The binder covers a mostly helical, largely hydrophobic face of a bacterial integral membrane protein. Glycines and alanines line the middle of this surface, with aromatic and aliphatic side chains around them. Arginines sit at one end, and a loop bearing tryptophan, proline and phenylalanine lies at the other.

Target sequence: MTVLDYLGPALAGLVFIALMSRVPMPARQRFNAVFVGGAGAAYLSGGGFGPWELAYVVPATAVAYLGLRDIRWIGVAWAMHTGWDVVHHLYGNPLWPFVASSSHGCAIMDAVIAVWFLLGAPTSFRAEAAVSSSLTPST

Starting design, a 65-residue minibinder: GEEKEEREEELLERLKLAAAFTVLNYLQAVEYDPDDPDVTAMLASPTIFQISFNIINVVYQIKNQ

Predicted structure:
Amino acid sequence: MTVLDYLGPALAGLVFIALMSRVPMPARQRFNAVFVGGAGAAYLSGGGFGPWELAYVVPATAVAYLGLRDIRWIGVAWAMHTGWDVVHHLYGNPLWPFVASSSHGCAIMDAVIAVWFLLGAPTSFRAEAAVSSSLTPST
Amino acid sequence: GEEKEEREEELLERLKLAAAFTVLNYLQAVEYDPDDPDVTAMLASPTIFQISFNIINVVYQIKNQ
């Protein structure tokens, strides 16, 4: 079921967003900056890329630190991790060593989460307000 | 044998590095906004999760070489 292989992780990403939407600022931002920084280190112990695992974690930690200042940097960090998950799925060891598809699943989940953080991690998606802003640009 | 032991030593060294970066992320966040102990306590859970994740990963790989 190839659809389930995509839908499951995408749904997991939406569940994560729903849970984190219950967490008020600044805790939502602080928690997720630490969480994405830790995710940057997740492949260090078993990812299979030797020193490249370390080369990734340094910029990943720096971007997670920037996420303390601006929540959208957390989105950048998740986008970086999505790419790292894809590379590990194709050429490396899976994120969970006992689940071969775990890097594939995380890549999808992380992409969903990355988009949410790049939008500012809104607790209620304000599509109506955003549409109003784009219909009346400040020119 | 000798190659297996060298891989185990490398995995354990990588575990220490993973823990160090995870703790660094925690300390950076605590230093950034130290005023709320409930927020600070909340930051411990992703820290513990990531350390635990890497421990489980290393243990599994050592046992299932």

All structures and outcomes here are computed predictions, and none has been checked by experiment.

The binder lays two helices across this face. Helix 1 runs from target L44 toward Y65, L68 and R69, the connecting loop passes target R30, and helix 2 returns over target F31, V34 and F35 to the loop at L95 to F98. Each candidate is made from the best design so far and compared with it.

## Candidate 1: position 50

Q50->M is predicted to bind better than the starting design. In helix 2, the glutamine rests against target G38, while methionine keeps that contact and also reaches target F35. Binder N54 loses its packing against target S45. A flexible, nonpolar side chain probably suits this patch of glycine and phenylalanine better than an amide does. M50 is carried forward.

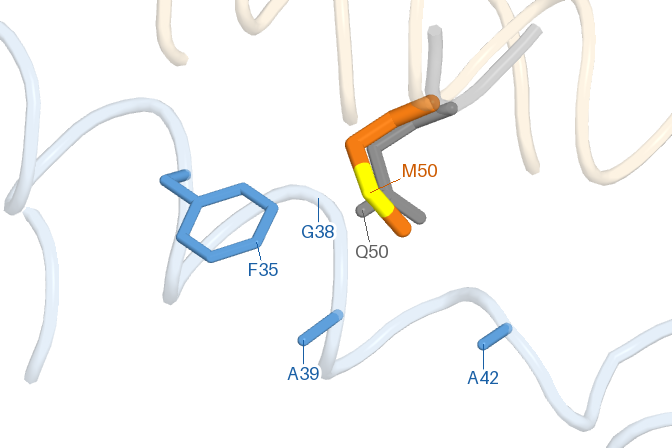
Q50->M, with the old side chain in gray, the new one in orange and target F35, G38, A39 and A42 in blue. The close-ups each come from a single predicted structure, whose polar contacts are dashed; the discussion ignores those that don't recur across predictions.

## Candidate 2: position 40

T40->N leaves predicted binding about the same. The helix 2 threonine has no consistent contact with the target, and asparagine only grazes target R30. Nearby, binder D36 gains a salt bridge to R30, D33 packs against it, and Y32 hydrogen-bonds to the backbone of target L68. However, Y32 slips off R30, and binder M42 leaves target V23 and F31. These shifts may cancel out, and T40 stays.

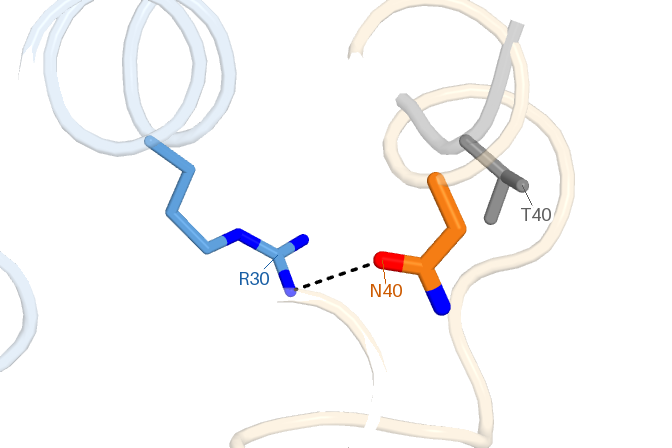
T40->N beside target R30.

## Candidate 3: positions 16, 26 and 28

With K16->V/Y26->F/Q28->L, the design is predicted to bind worse. All three mutations lie in helix 1. Before and after, position 16 stays clear of the target, position 26 brushes target V34, and position 28 lies against target Y65. The contacts do not explain the loss, and this candidate cannot assign it to one mutation. None is kept.

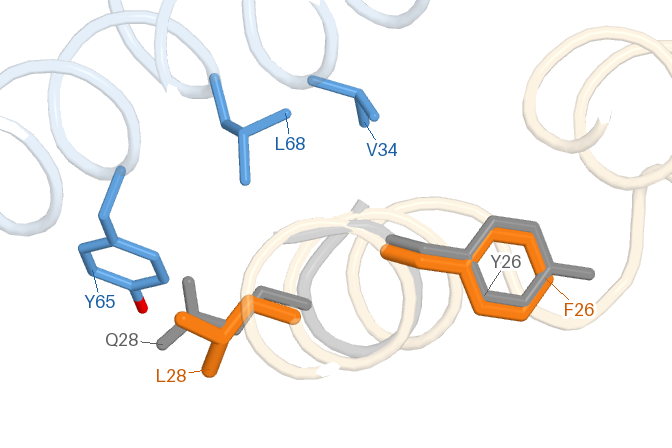
Q28->L and Y26->F with target V34, Y65 and L68.

## Candidate 4: position 33

D33->I is predicted to bind far worse. From the binder's loop, aspartate forms a salt bridge with target R30. Isoleucine can lie against that arginine but cannot pair with its charge. Binder Y32 also loses R30, F21 loses target T61 and V39 loses target A27. New packing by binder L17, M42 and L43 does not compensate, which suggests that the charge pair helps anchor this end of the binder. D33 remains.

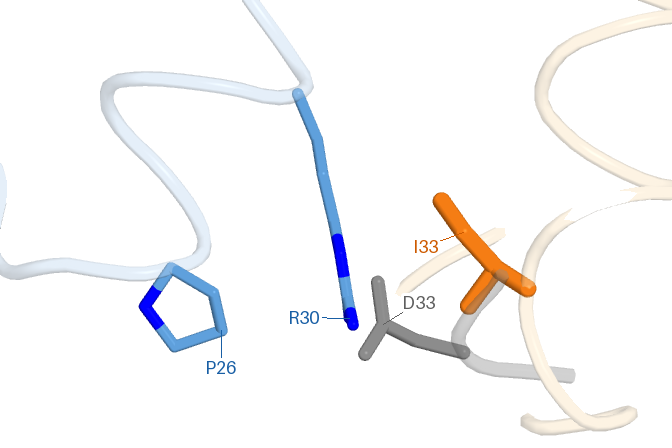
D33->I near target P26 and R30.

## Candidate 5: position 11

The L11->A design is predicted to bind worse. Leucine, early in helix 1, packs against target S45, which the shorter alanine hardly reaches. Binder Q61 also loses its hydrogen bond to the S45 backbone, although binder N25 gains contact with target V34. Leucine's length probably helps seat both helices around S45, and it is retained.

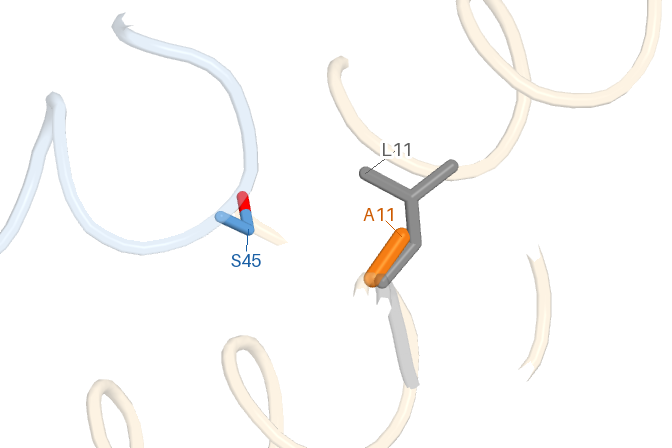
L11->A next to target S45.

## Candidate 6: position 43

L43->D gives a design predicted to bind much worse. In helix 2, leucine lies against target R30. Aspartate keeps that contact, adds a salt bridge to it and touches target V34. Meanwhile, binder D33 loses its own salt bridge to R30, and binder Y32 loses its packing there. The new charge pair thus comes at the expense of an existing one, and the site seems to prefer a nonpolar side chain. The mutation is dropped.

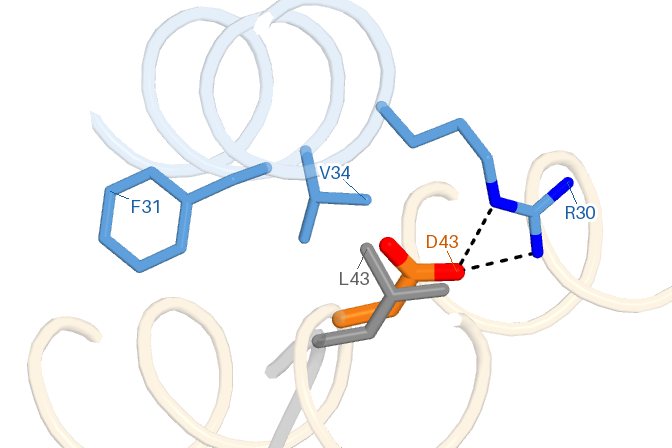
L43->D with target R30, F31 and V34.

## Candidate 7: positions 15, 32 and 43

Together, L15->N/Y32->M/L43->E make predicted binding far worse. In helix 1, position 15 still skims target S45, and methionine retains tyrosine's contacts with target R30, L68 and R69. Glutamate at 43 lies against target R30 and V34. Binder D33 again loses its salt bridge, and binder N25 loses its hydrogen bond and packing with target G37. The resemblance to candidate 6 points toward the acid at 43, though the other mutations may contribute. All are discarded.

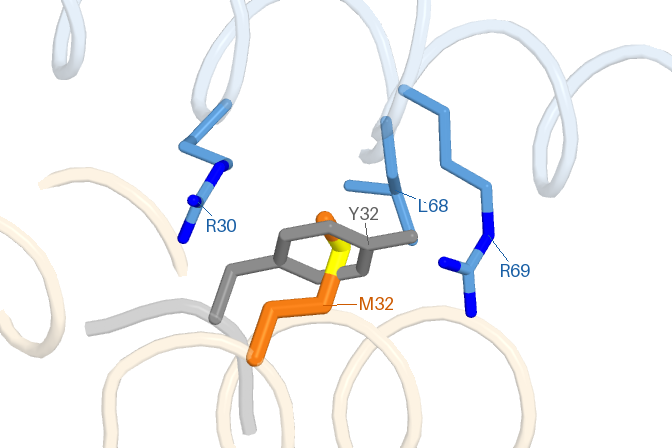
Y32->M among target R30, L68 and R69.

## Candidate 8: position 46

P46->W is predicted to bind far worse. The helix 2 proline nestles among target F31, V34 and F35. With tryptophan, the binder cannot be placed reliably on the target, so there are no new contacts to interpret. The bulky indole plausibly does not fit where the compact proline ring does. P46 stays.

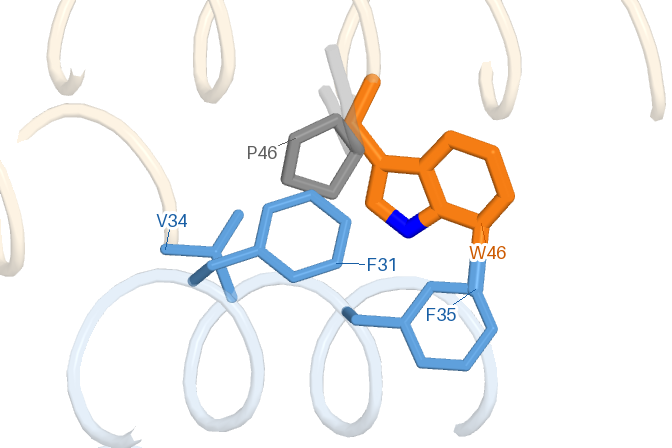
P46->W with target F31, V34 and F35.

## Candidate 9: position 43

With L43->Y, the binder is predicted to bind much worse. Tyrosine keeps leucine's contact with target R30 and adds target V34. Binder D33 gains packing against R30, while binder V39 loses target A27. The D33 salt bridge survives, so its loss cannot explain every setback at this position. A moderately sized aliphatic side chain may simply fit better than a charged or bulkier one. Leucine is kept.

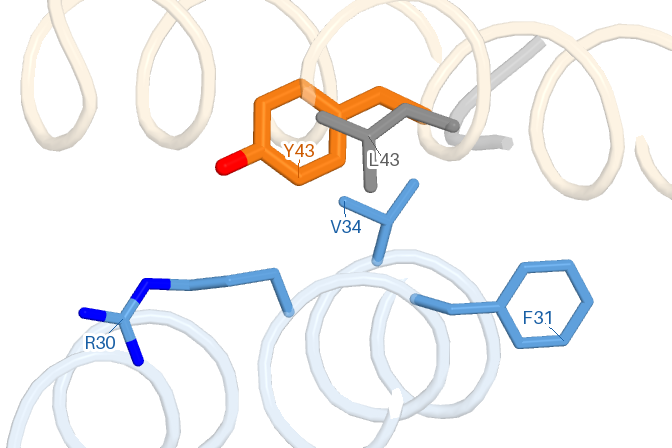
L43->Y alongside target R30, F31 and V34.

## Candidate 10: position 14

R14->Q is predicted to bind worse. The helix 1 arginine hydrogen-bonds to the backbones of target L44 and G50 while packing against L44 and S45. Glutamine keeps the L44 packing but bonds to the backbone of target G46 instead, and binder N54 regains contact with S45. Arginine's reach and multiple hydrogen-bond donors probably match this stretch of backbone better. The mutation is not adopted.

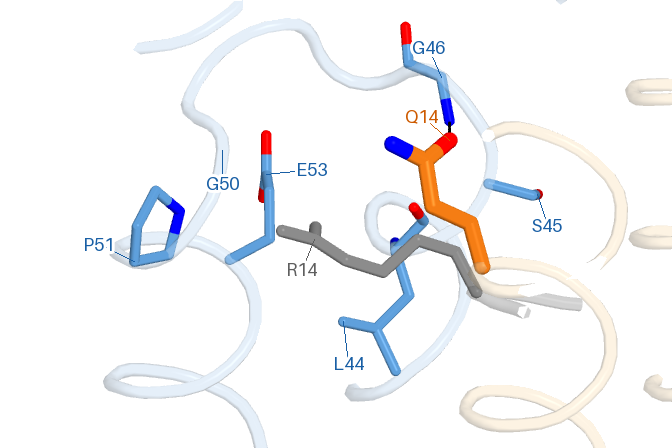
R14->Q with target L44, S45, G46 and G50.

## Candidate 11: positions 15, 25 and 43

The combination L15->H/N25->E/L43->R is predicted to bind far worse. Beforehand, binder L15 lightly touches target S45, N25 packs against target G37 and bonds to its backbone, and L43 lies against target R30. Afterward, no dependable binding arrangement emerges. Arginine at 43 could repel R30, and glutamate at 25 could bury an unpaired charge, but neither effect is isolated. The set is left behind.

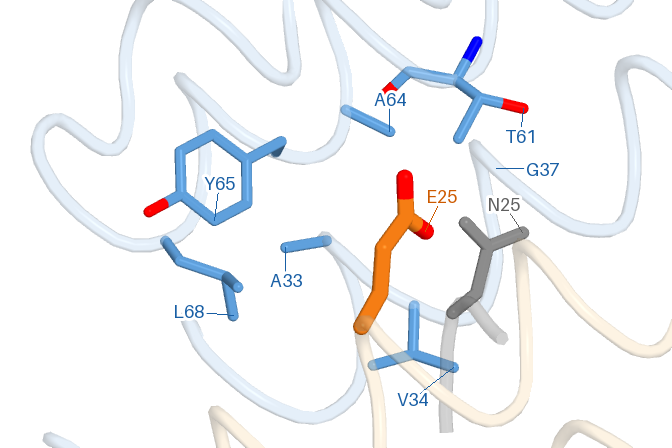
N25->E amid target A33, V34, G37, T61, A64, Y65 and L68.

## Candidate 12: positions 26, 28 and 31

Y26->F/Q28->L/E31->D yields a design predicted to bind worse. Along helix 1, position 26 still grazes target V34, position 28 still meets target Y65, and neither acid at 31 holds a contact. Binder M42 gains packing against target A27. Nothing in these contacts accounts for the decline, though the mutations at 26 and 28 are shared with candidate 3, making them suspects. The best design so far is unchanged.

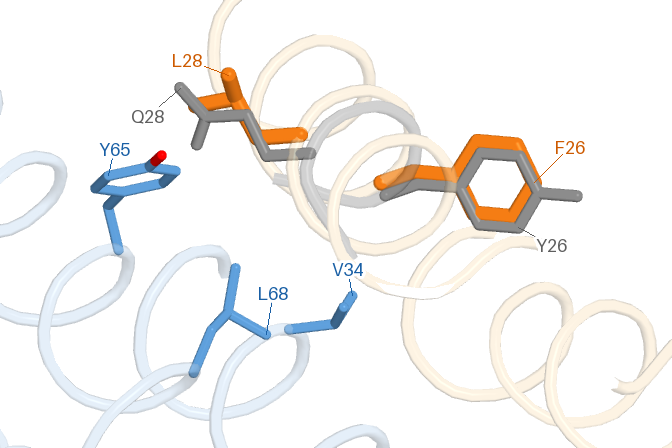
Q28->L and Y26->F near target V34, Y65 and L68.

## Candidate 13: positions 24, 25 and 50

With L24->N/N25->H/M50->V, predicted binding is worse. Position 24 gives up a faint contact with target T61. Histidine at 25 leaves target G37, bonds to the backbone of target A33, and packs against A33, V34, A64 and Y65. Binder A18 comes away from target L44. Valine at 50 keeps target G38 but loses F35, the contact gained in candidate 1. That loss may matter, as may the extra bulk at 25, but the effects cannot be separated. None is carried forward.

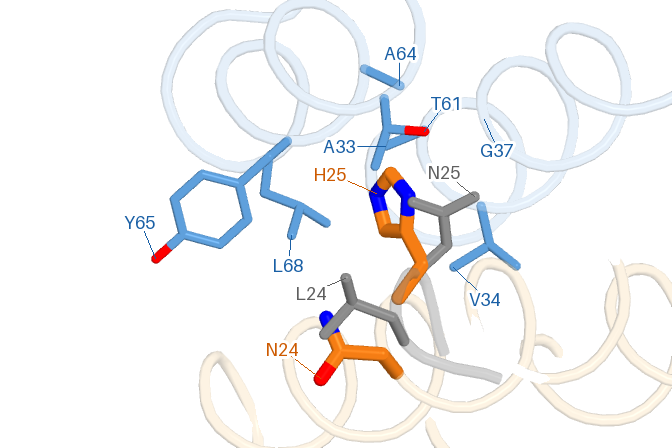
N25->H and L24->N with target A33, V34, G37, T61, A64 and Y65.

## Candidate 14: positions 25, 32 and 56

N25->A/Y32->E/I56->K is predicted to bind better. Alanine at 25 gives up the hydrogen bond to target G37 and only brushes V34 and G37. Glutamate at 32 keeps the packing against target R30 and L68 and forms a salt bridge with target R69. In helix 2, lysine at 56 loses isoleucine's marginal contact with target F98.

Elsewhere, binder T22 now packs against target G38, and the backbone of binder L11 hydrogen-bonds to target S45. The acid plausibly complements the arginines, while the small alanine may let helix 1 settle closer. No single mutation can be credited, and all three join M50 in the best design so far.

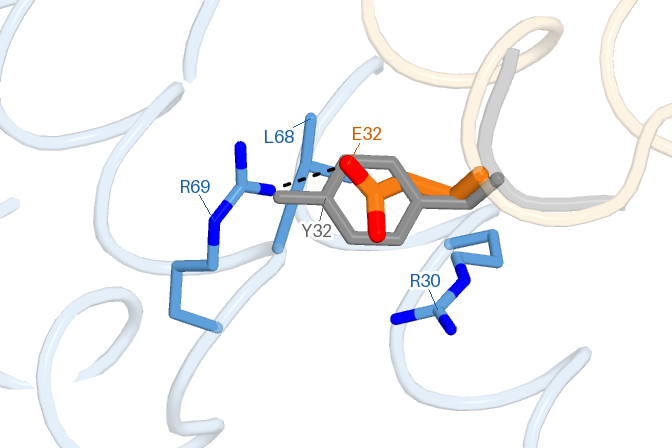
Y32->E among target R30, L68 and R69.

## Candidate 15: position 54

The N54->A design is predicted to bind far worse. This helix 2 asparagine only skims target A41 and A42, and alanine makes no lasting contact. Binder F53 gains packing against A42, while binder L11 loses its backbone hydrogen bond to target S45. These modest changes do not readily explain so large a drop, although asparagine may help position the helices indirectly. N54 is retained.

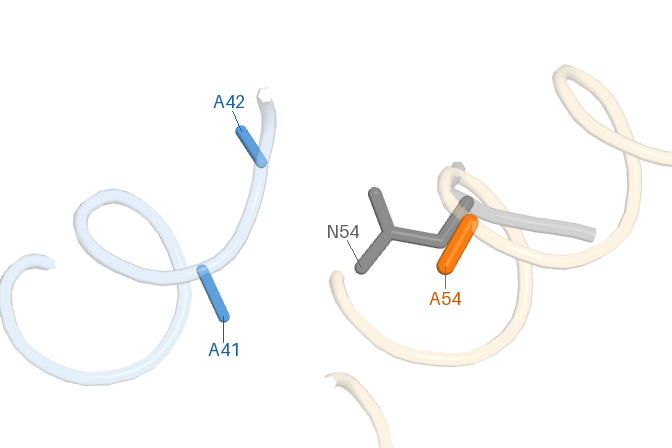
N54->A opposite target A41 and A42.

## Candidate 16: position 28

On its own, Q28->L is predicted to bind worse. Both side chains pack against target Y65, so the contacts offer no explanation. The polar amide may suit the tyrosine's surroundings better than leucine does. The result suggests that this mutation contributes to the losses in candidates 3 and 12, though those have a different background. Q28 stays.

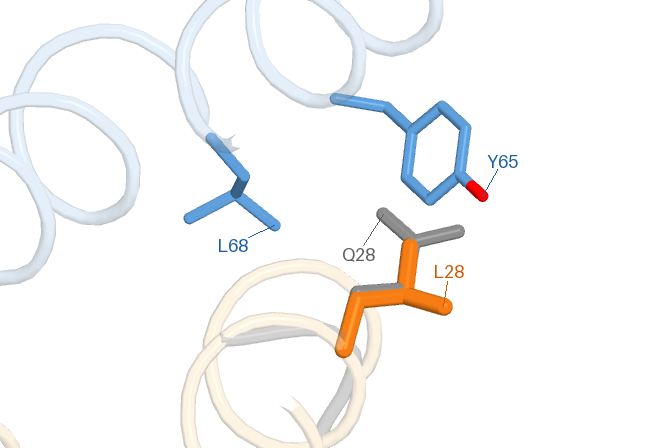
Q28->L beside target Y65 and L68.

## The resulting design

The best design overall is candidate 14, which carries N25->A/Y32->E/Q50->M/I56->K. It is predicted to bind far better than the starting design, and its interface is modelled with confidence.

Final sequence: GEEKEEREEELLERLKLAAAFTVLAYLQAVEEDPDDPDVTAMLASPTIFMISFNIKNVVYQIKNQ

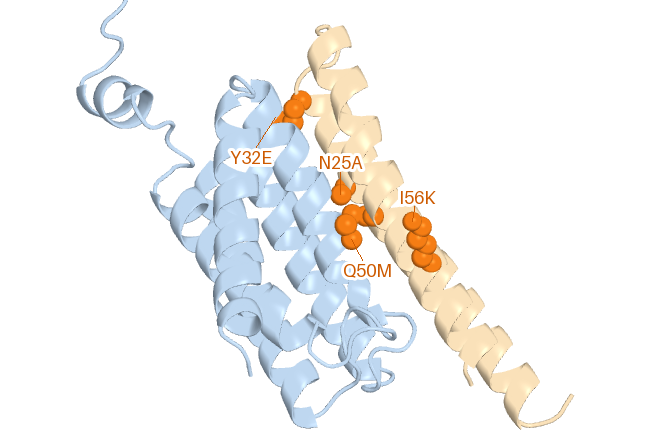
The whole final complex, with the target in pale blue, the binder in pale orange and the side chains that differ from the start as orange spheres.

## What this target wants from a binder

At the arginine end, the predictions favor precisely placed acids. Binder D33 pairs with target R30, and binder E32, introduced only alongside A25 and K56, pairs with target R69. Binder position 43 also touches R30 but does best as leucine.

Across the middle, they favor nonpolar side chains of suitable size: compact P46 among target F31, V34 and F35, long and flexible M50 over target F35, G38 and A39, and possibly a small residue at 25. Near target L44 and S45, they favor binder L11 for packing and R14 for hydrogen bonds to the target backbone. The binder's Q28 and N54 amides are also preferred, for less clear reasons. Binder F21, F49, F53 and Y60 supply aromatic packing in the model, although no candidate varies them.

The predictions argue against removing the charge at binder position 33, adding charge or bulk at 43, placing a large ring at 46, shortening 11, 14 or 54, and putting leucine at 28.